User: The target is the SKP1 component POZ domain-containing protein from Marchantia polymorpha: MDTEYTLKSGDGKMFEVGMEVVSHCQLLQFVIEDTCSSLIPTPMVNGETLRDFIKLAKAMDSHPEICKEYLLNVDLPILVQLIAAADYLICTKFLELAVKVANDRVSEESCLDMLNKHLSPSRSGHYANILVEMRSMKV

The starting antibody Fv is: VH: QVQLQQSGPELVRPGASVKMSCKASGYNLTALDMHWVKQRPGQALEWIGMIDPYNGKATLNQKFRGKATLNVDKSSNTAYMQLSSLTSEDSAVYYCARDLISLDYWGQGTTLTVSS VL: DIQMTQSPASLSASVGETVTITCRASENVDNYLTWYQQKQGKSPQLLVYNAYRLAEGVPSRFSGSGSGTQFSLKINSLQPEDFGGYFCQHDYYKHYTFGGGTKLEVK

Computed backbone of the complex, before any changes:
């Protein structure tokens, strides 16, 4: 687990990551397997969001409660950007947590409005369905 | 409630070593990088280094290589820093701080006095 | 190493005034610039991160701005509890450097 990879953001910023981040993200795993390259472009994620995502993802597997507390208190536009990043990188565990936090913080209508403004129609429809499923779950 | 509780004041002789602790509560310290920071009286903060709990590797400020050693004891949820070959220049307050997006929680500091 | 130059080193102001503290990086640090407040005898407390984001519980009279090499912390309508020390810090690529600090004193 000493192998490091370089992620390149859409605005050209470079970040060193290890398997503790890569293992959460199916897109990164596919690119590594298909190209055998240690440089992985992530053009749909800007540098600020990617840096935040990397730091949160390092704790996600073993201590998601730390990530949840941060996501509950961060500004909503930042939370939406992290959702979009997790979706793009195919990071299901992070994505489900972040969408659940969004649903807990705002009304379903407000959450859907934010998703529609910041994501493609197909992706926002996907997260709206996740929100509906989560609201229908028994406690 | 996240809290970092540091060990008490130390009074030591030049040439000795000291080991100070930073006990985390309210979270598992292995989840996040732990940083150590030095502050001499009336002076600026100086970054000593950090330890990455995932791989156990420390990254030190070049100035502190050979001076500081960082460790984590997962079973006691405690980070440690050892300072060796102490001189009067090492007299300072030493802080631990956790790093989620930034250094969001700091310990109360450990005062080290190196006196002949 | 990226050097952080903080100015002024000392600043006197009255309650109700607006003050600005600056921090300059010797190289580009993007917006990875953090501000801490440190009251005398206390540990630092996170104030602003990523140049512009207020930490939880920080009053809106604080604001951060800047990117690249030039950064500012602005405090509108100073309150008595705002006097103390202020430090900037970059955390670009796991290298962490603090500015020299600014002492904000009551006039």
């Amino acid at each position: 687990m000493d192998t490091e990879y370089t992620l390149k953001s859409g605005d050209g910023k470079m970040f060193e990551v290890g398997m503790e981040v890569v293992s959460h993200c199916q897109l990164l795993q596919f690119v590594i397997e298909d190209t055998c390259s240690s440089l992985i472009p992530t053009p749909m994620v800007n540098g600020e969001t990617l840096r935040d995502f990397i730091k949160l993802a390092k704790a996600m597997d073993s201590h998601p409660e730390i990530c949840k507390e941060y996501l509950l208190n961060v500004d909503l536009p930042i939370l939406v950007q992290l959702i979009a990043a997790a979706d793009y990188l195919i990071c299901t565990k992070f994505l489900e947590l972040a969408v659940k936090v969004a649903n807990d913080r705002v009304s379903e209508e407000s959450c859907l409005d934010m998703l529609n403004k910041h994501l493609s129609p197909s992706r926002s429809g996907h997260y709206a369905n996740i929100l509906v499923e989560m609201r229908s779950m028994k406690v | 409630q996240v809290q970092l509780q540091q060990s008490g004041p130390e009074l030591v002789r030049p040439g000795a070593s000291v080991k100070m602790s930073c006990k985390a509560s309210g979270y598992n310290l292995t989840a996040l990088d732990m940083h150590w920071v030095k502050q001499r009286p009336g002076q600026a903060l100086e970054w000593i280094g950090m330890i990455d709990p995932y791989n156990g590797k420390a990254t030190l400020n070049q100035k502190f290589r050979g001076k500081a050693t960082l460790n984590v004891d997962k079973s006691s949820n405690t980070a440690y820093m050892q300072l060796s070959s102490l001189t009067s220049e090492d007299s300072a307050v030493y802080y631990c701080a956790r790093d989620l997006i930034s250094l969001d929680y700091w310990g109360q500091g450990t005062t080290l006095t190196v006196s002949s | 190493d990226i050097q952080m130059t903080q100015s002024p080193a000392s600043l006197s102001a009255s309650v109700g005034e607006t003050v600005t503290i600056t921090c300059r990086a010797s190289e580009n640090v993007d917006n990875y610039l953090t501000w801490y407040q440190q009251k005398q005898g206390k540990s630092p407390q996170l104030l602003v991160y990523n140049a512009y984001r207020l930490a939880e519980g920080v009053p809106s009279r604080f604001s951060g701005s800047g990117s690249g090499t030039q950064f500012s912390l602005k405090i509108n309508s100073l309150q008595p509890e705002d006097f103390g020390g202020y430090f900037c810090q970059h955390d670009y690529y796991k290298h962490y450097t603090f500015g020299g600090g600014t002492k904000l004193e009551v006039k």

Where do they meet?

Expert: Mostly along the target's helices. The heavy chain covers hydrophobic L56, I66 and Y70 and pairs with K55 and K58, while the light chain meets charged E48, R51 and D52. Antibody residues are labelled heavy or light and numbered sequentially along each chain; unlabelled residues are the target's. All structures and outcomes here are computed predictions, not measurements.

User: Is a candidate with heavy L32→F, heavy L100→F and light Y32→M predicted to strengthen or weaken binding?

Expert: Predicted to strengthen it, so it becomes the current lead. Heavy F32 reaches beyond I66 to A59 and H63, while heavy F100 keeps leucine's contacts with L56, I66 and Y70. Flexible light M32 retains R51 and adds F15, G47 and E48. Fuller packing probably helps, though no single change can be credited.

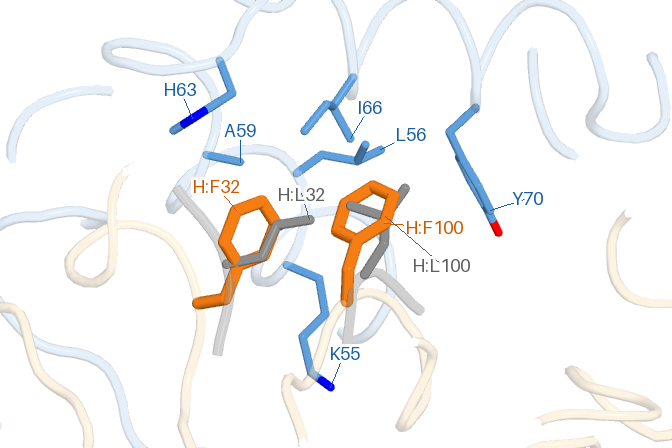
Heavy L100→F and L32→F near target L56, A59, H63, I66 and Y70, with old side chains gray, new ones orange and target residues blue. Throughout, dashed lines are the polar contacts of just the one model drawn; only those that persist from model to model count as bonds in the text.

User: With heavy N55→S and R98→Q plus light D30→N and N31→G, would the complex be more or less stable?

Expert: Much less stable, by prediction. Light N30 loses the salt bridge to K13, light G31 lets go of E48, and heavy Q98 gives up a faint contact with I66. Glycine may also loosen the loop.

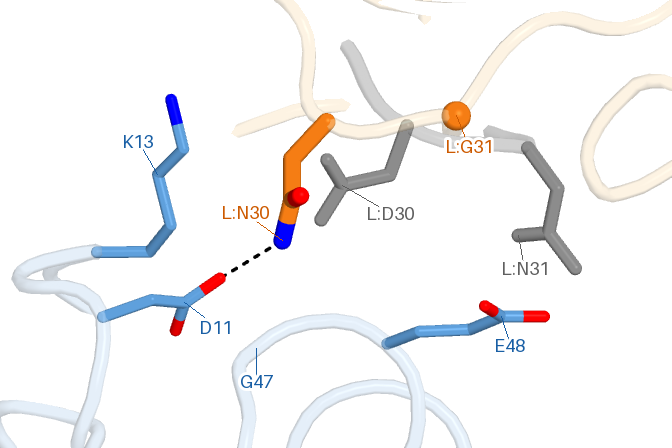
Light D30→N and N31→G near target K13 and E48.

User: Suppose someone swaps in heavy D99→T and light Y93→G. Is that an upgrade?

Expert: No, more of a predicted wash, so the current lead stays. Threonine gives up the K55 salt bridge and glycine the packing against M14, suggesting neither contact is essential.

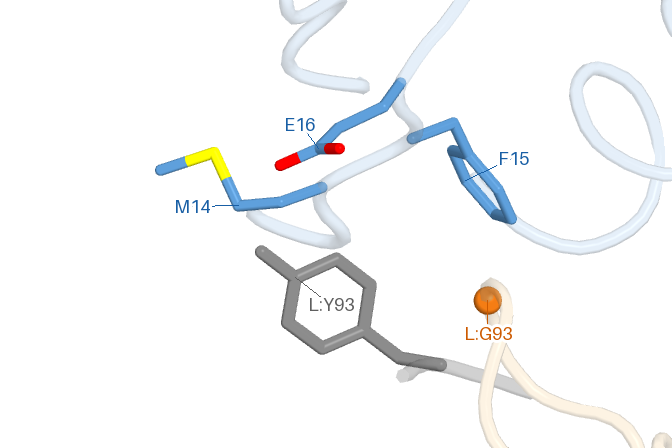
Light Y93→G near target M14, F15 and E16.

User: Will the target be bound less tightly after heavy D99→E and light D30→S?

Expert: No, more tightly in the prediction, and both carry forward. The longer heavy E99 bridges to R51 as well as K55. Light S30 sacrifices the K13 salt bridge but removes a negative charge beside D11 and E48, plausibly easing repulsion.

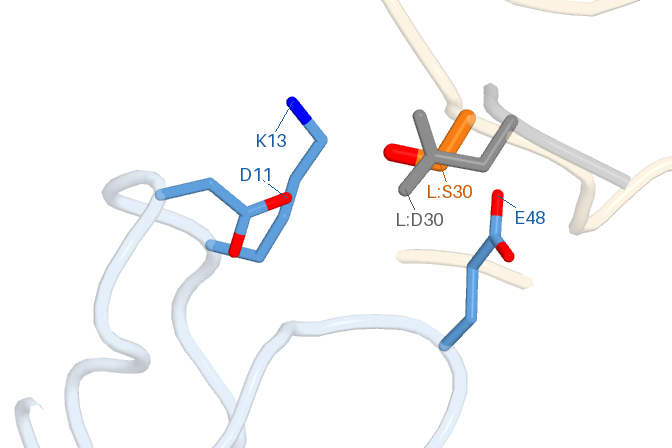
Light D30→S near target D11, K13 and E48.

User: Do heavy Y54→S and F100→I with light Y52→F and R53→V strengthen or weaken binding?

Expert: They are predicted to weaken it greatly. Heavy S54 loses E20, and heavy I100 keeps I66 but loses L56 and Y70. The light changes remove the hydroxyl and positive charge that bond with D75, a likely cost beside an acidic residue.

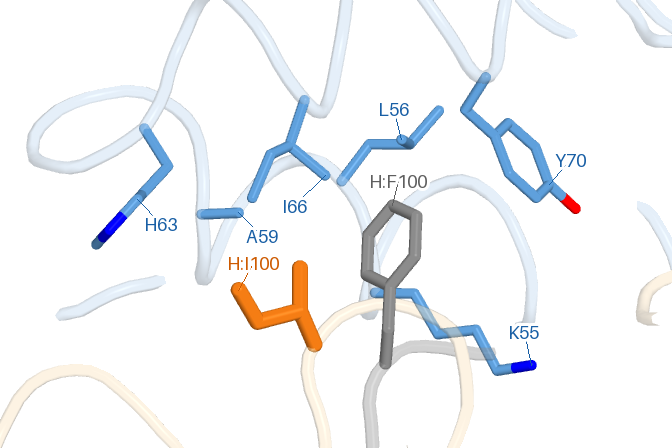
Heavy F100→I near target L56, I66 and Y70.

User: If heavy N55→H, K57→S and F100→Y go in with light Y96→W, is the complex more or less stable?

Expert: Far less stable, as modelled. Heavy S57 loses the E4 salt bridge. Heavy Y100 hydrogen-bonds to Y70's backbone but leaves L56 and I66, perhaps because a hydroxyl suits that greasy patch poorly. The antibody also shifts, blurring the cause.

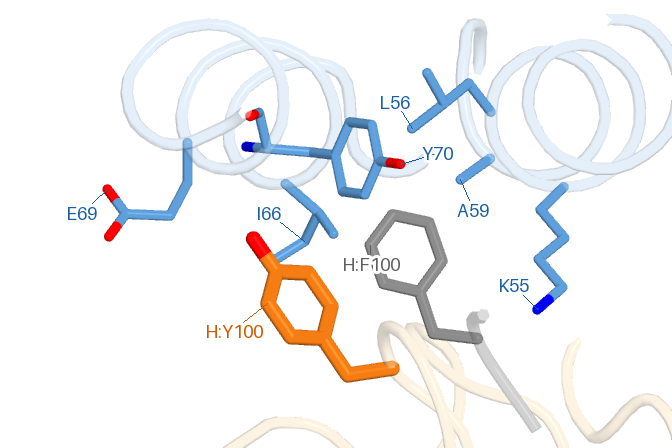
Heavy F100→Y near target L56, I66 and Y70.

User: Would heavy I101→Y with light S30→Y, D91→E and Y96→R be an upgrade?

Expert: No, a large predicted downgrade. In the current lead, heavy I101 rests against K55 and Y70, and light D91 pairs with R51. This candidate cannot be placed reliably on the target, so its contacts offer no explanation.

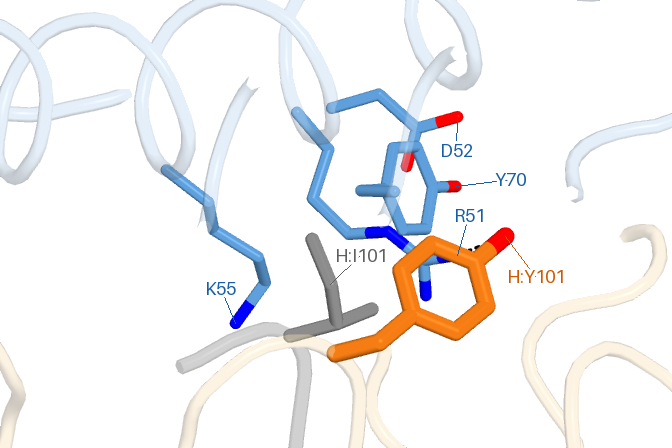
Heavy I101→Y near target R51, K55 and Y70.

User: Will the target be held less tightly after heavy F32→D and F100→M?

Expert: Yes, much less tightly, by prediction. Heavy D32 trades packing against A59, H63 and I66 for a hydrogen bond to H63. Heavy M100 keeps I66 but exchanges L56 and Y70 for A59 and H63. The rings probably cover this surface better.

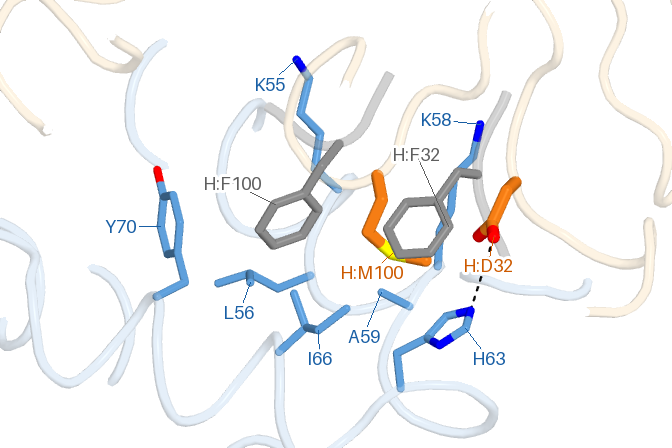
Heavy F100→M and F32→D near target L56, H63, I66 and Y70.

User: Do light N31→R, Y52→H and K94→Y strengthen or weaken binding?

Expert: Neither; predicted binding stays about the same, and none is kept. Light R31 trades E48 for a D52 salt bridge and contact with I78. Light H52 preserves the hydrogen bond to D75, and light Y94 makes no lasting contact.

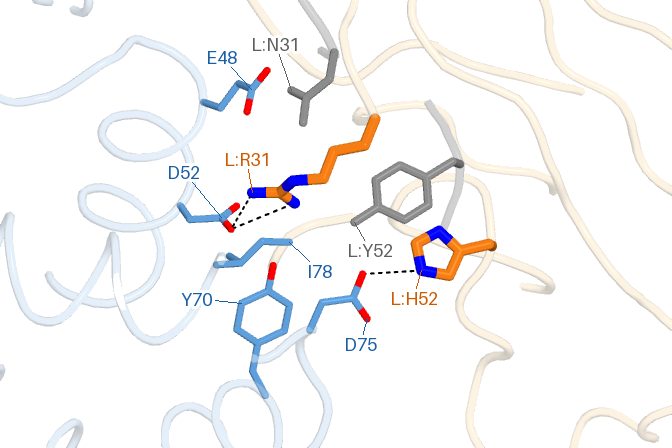
Light N31→R and Y52→H near target E48, D52, D75 and I78.

User: Would light Y92→L, Y93→L and Y96→L make the complex more or less stable?

Expert: Less stable, in the prediction. Light L92 keeps K13 but loses F15 and the hydrogen bond to M14's backbone, while light L93 only grazes M14. Leucine may lack the reach for this strand.

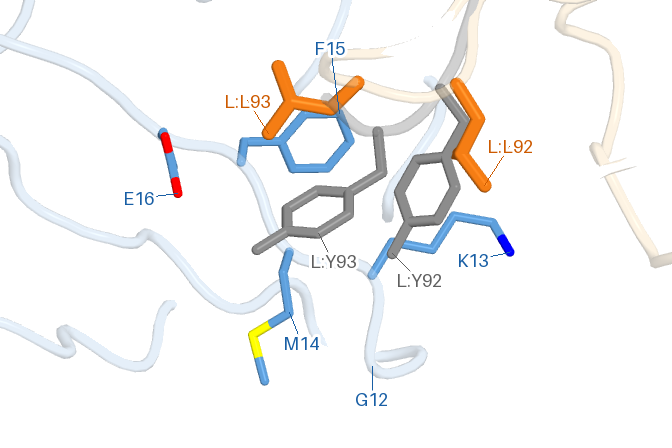
Light Y92→L and Y93→L near target K13, M14 and F15.

User: Suppose heavy F32→Q and N55→K go in. An upgrade?

Expert: No, a predicted downgrade. Heavy K55 gains salt bridges to E4 and E20, but polar heavy Q32 merely brushes A59 and I66. The lost packing seems to outweigh the new charge pairs.

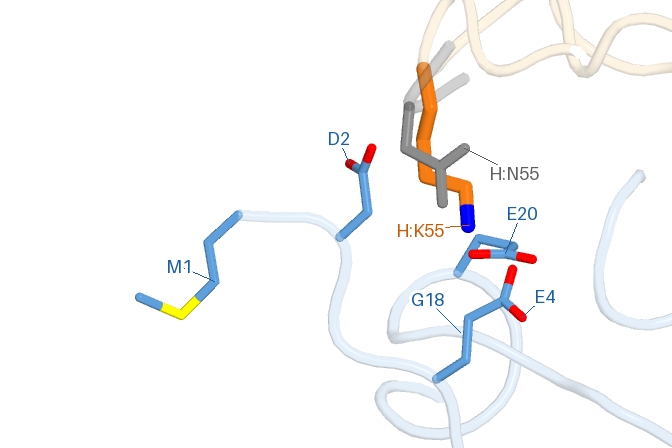
Heavy N55→K near target E4 and E20.

User: Is the target bound less tightly after heavy D52→E and light Y93→R?

Expert: No, about equally tightly as modelled, so the current lead stands. Heavy E52 leaves the same negative charge near E4 and E20. Light R93 loses M14, which again looks dispensable.

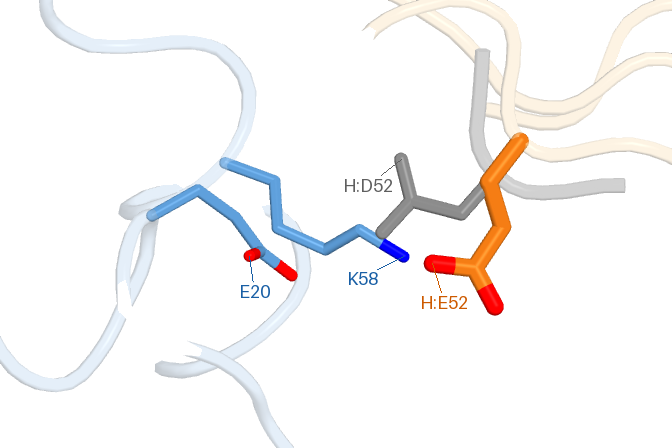
Heavy D52→E near target E20 and K58.

User: Do heavy N28→K and F32→L with light D91→S strengthen or weaken binding?

Expert: They are predicted to weaken it sharply. Heavy K28 loses a backbone hydrogen bond to H63, heavy L32 reaches only I66, and neutral light S91 loses the R51 salt bridge. The antibody shifts too, with heavy D33 switching from K58 to K55.

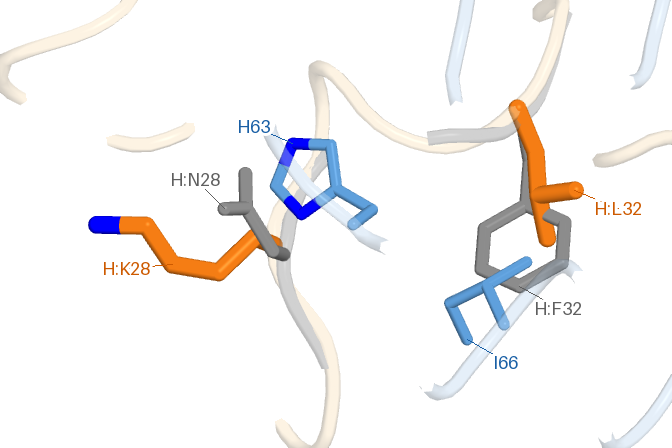
Heavy F32→L and N28→K near target H63 and I66, with the old binder overlaid on the new pose.

User: With heavy D52→K and E99→W, is the complex more or less stable?

Expert: Far less stable, by prediction. Heavy K52 turns repulsion from E4 into a salt bridge, but heavy W99 replaces bridges to R51 and K55 with packing against K55. Since threonine is tolerated there, tryptophan's bulk may matter more than the lost charge, though either change could be responsible.

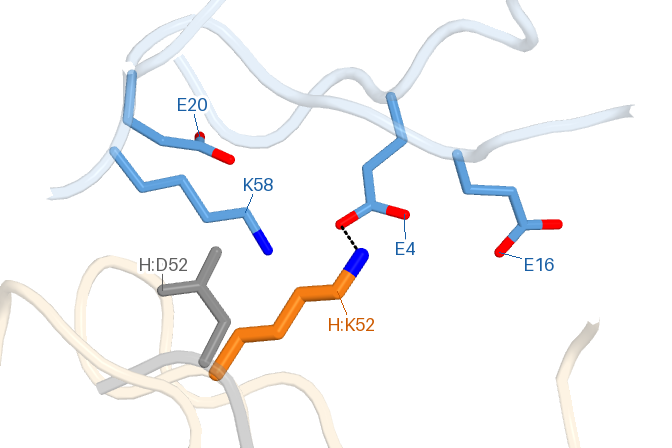
Heavy D52→K near target E4, E20 and K58.

User: Would heavy N28→T, L29→F and L103→I with light N31→R be an upgrade?

Expert: Yes, a predicted upgrade, and it becomes the current lead. Light R31 bridges both E48 and D52 and touches I78, where asparagine meets only E48. Heavy T28 trades H63 for S62. Heavy F29 and heavy I103 make no lasting target contact but might reshape the loops, as heavy F100 gains A59 and C67. The arginine also appears in an earlier wash, so it cannot take sole credit.

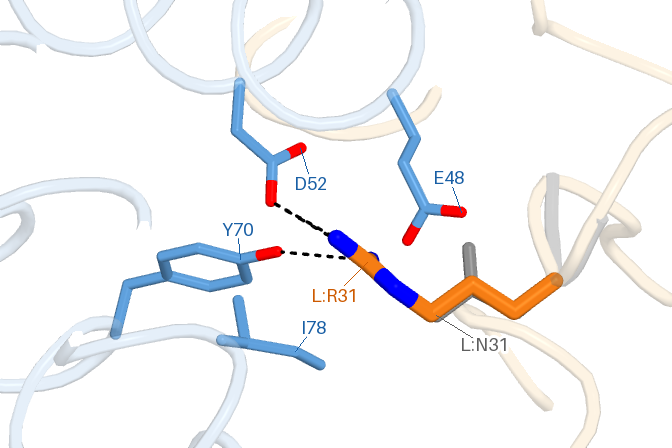
Light N31→R near target E48, D52 and I78, with the old binder overlaid on the new pose.

User: Will the target be bound less tightly after heavy A31→W and F32→Y?

Expert: Yes, far less tightly, as computed. Heavy W31 settles against H63, but heavy Y32 loses A59 and H63, and heavy T28 loses S62. The added bulk or hydroxyl may spoil a close fit.

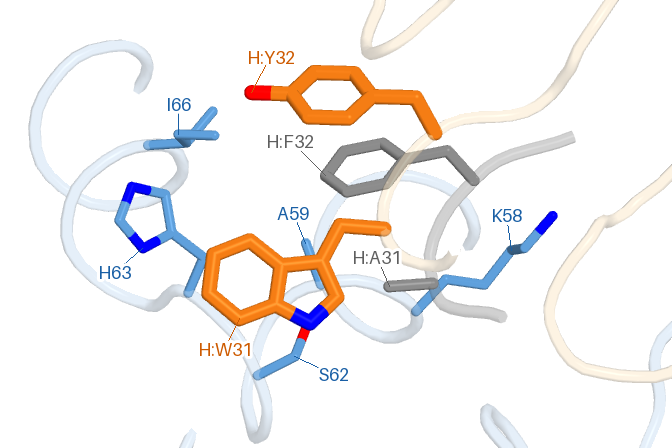
Heavy A31→W and F32→Y near target A59, S62, H63 and I66.

User: Does heavy T28→M with light R31→K and N50→F strengthen or weaken binding?

Expert: It is predicted to weaken it greatly. Light K31 keeps the charge yet loses both salt bridges, suggesting arginine's reach and forked tip matter. Light F50 trades a hydrogen bond to Y70 for a place among charged E48, R51 and D52. Heavy M28 moves from S62 to H63 and I66 as the antibody shifts.

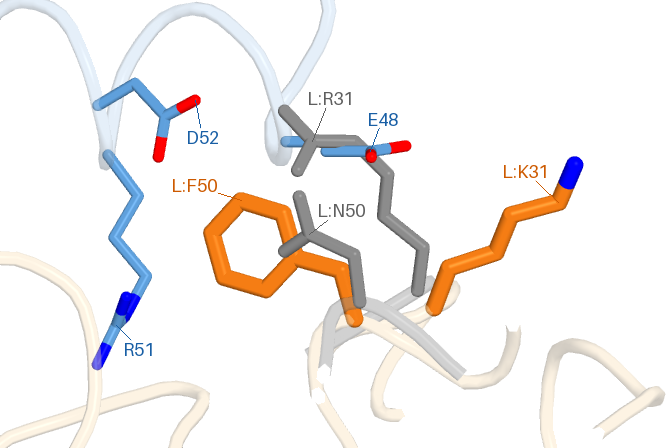
Light R31→K and N50→F near target E48, R51 and D52, with the old binder overlaid on the new pose.

User: Which candidate is best overall?

Expert: The current lead, predicted to bind far better than the start. It carries heavy N28→T, L29→F, L32→F, D99→E, L100→F and L103→I, with light D30→S, N31→R and Y32→M: VH: QVQLQQSGPELVRPGASVKMSCKASGYTFTAFDMHWVKQRPGQALEWIGMIDPYNGKATLNQKFRGKATLNVDKSSNTAYMQLSSLTSEDSAVYYCAREFISIDYWGQGTTLTVSS VL: DIQMTQSPASLSASVGETVTITCRASENVSRMLTWYQQKQGKSPQLLVYNAYRLAEGVPSRFSGSGSGTQFSLKINSLQPEDFGGYFCQHDYYKHYTFGGGTKLEVK

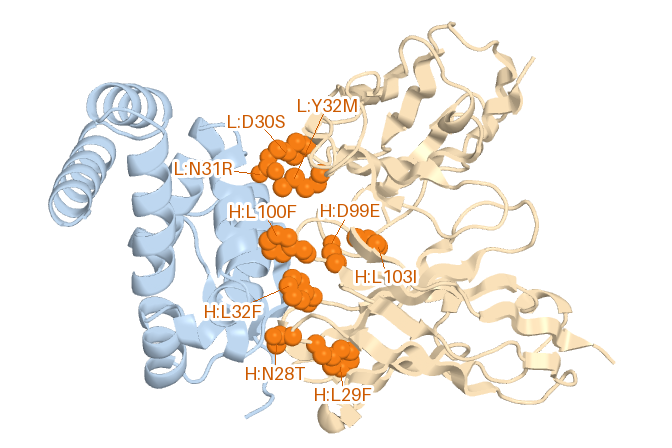
The final complex, with the target pale blue, the binder pale orange and changed side chains as orange spheres.

User: What does this target want from a binder?

Expert: The predictions favor phenylalanine at heavy 32 and 100, covering L56, A59, H63 and I66, with hydrophobic heavy I101 against Y70. Around that core they favor complementary charges: acids at heavy 33, heavy 99 and light 91 for K58, K55 and R51, and arginines at light 31 for E48 and D52 and at light 53 for D75. Small, neutral light S30, flexible light M32, polar light N50 and aromatic light Y92 complete the preferred surface.

Because the changes come in groups, these preferences are inferences. The predictions argue against smaller or more polar replacements for either phenylalanine, bulky rings at heavy 31, 99 or 101 or light 50, and stripping R51 or D75 of their polar partners.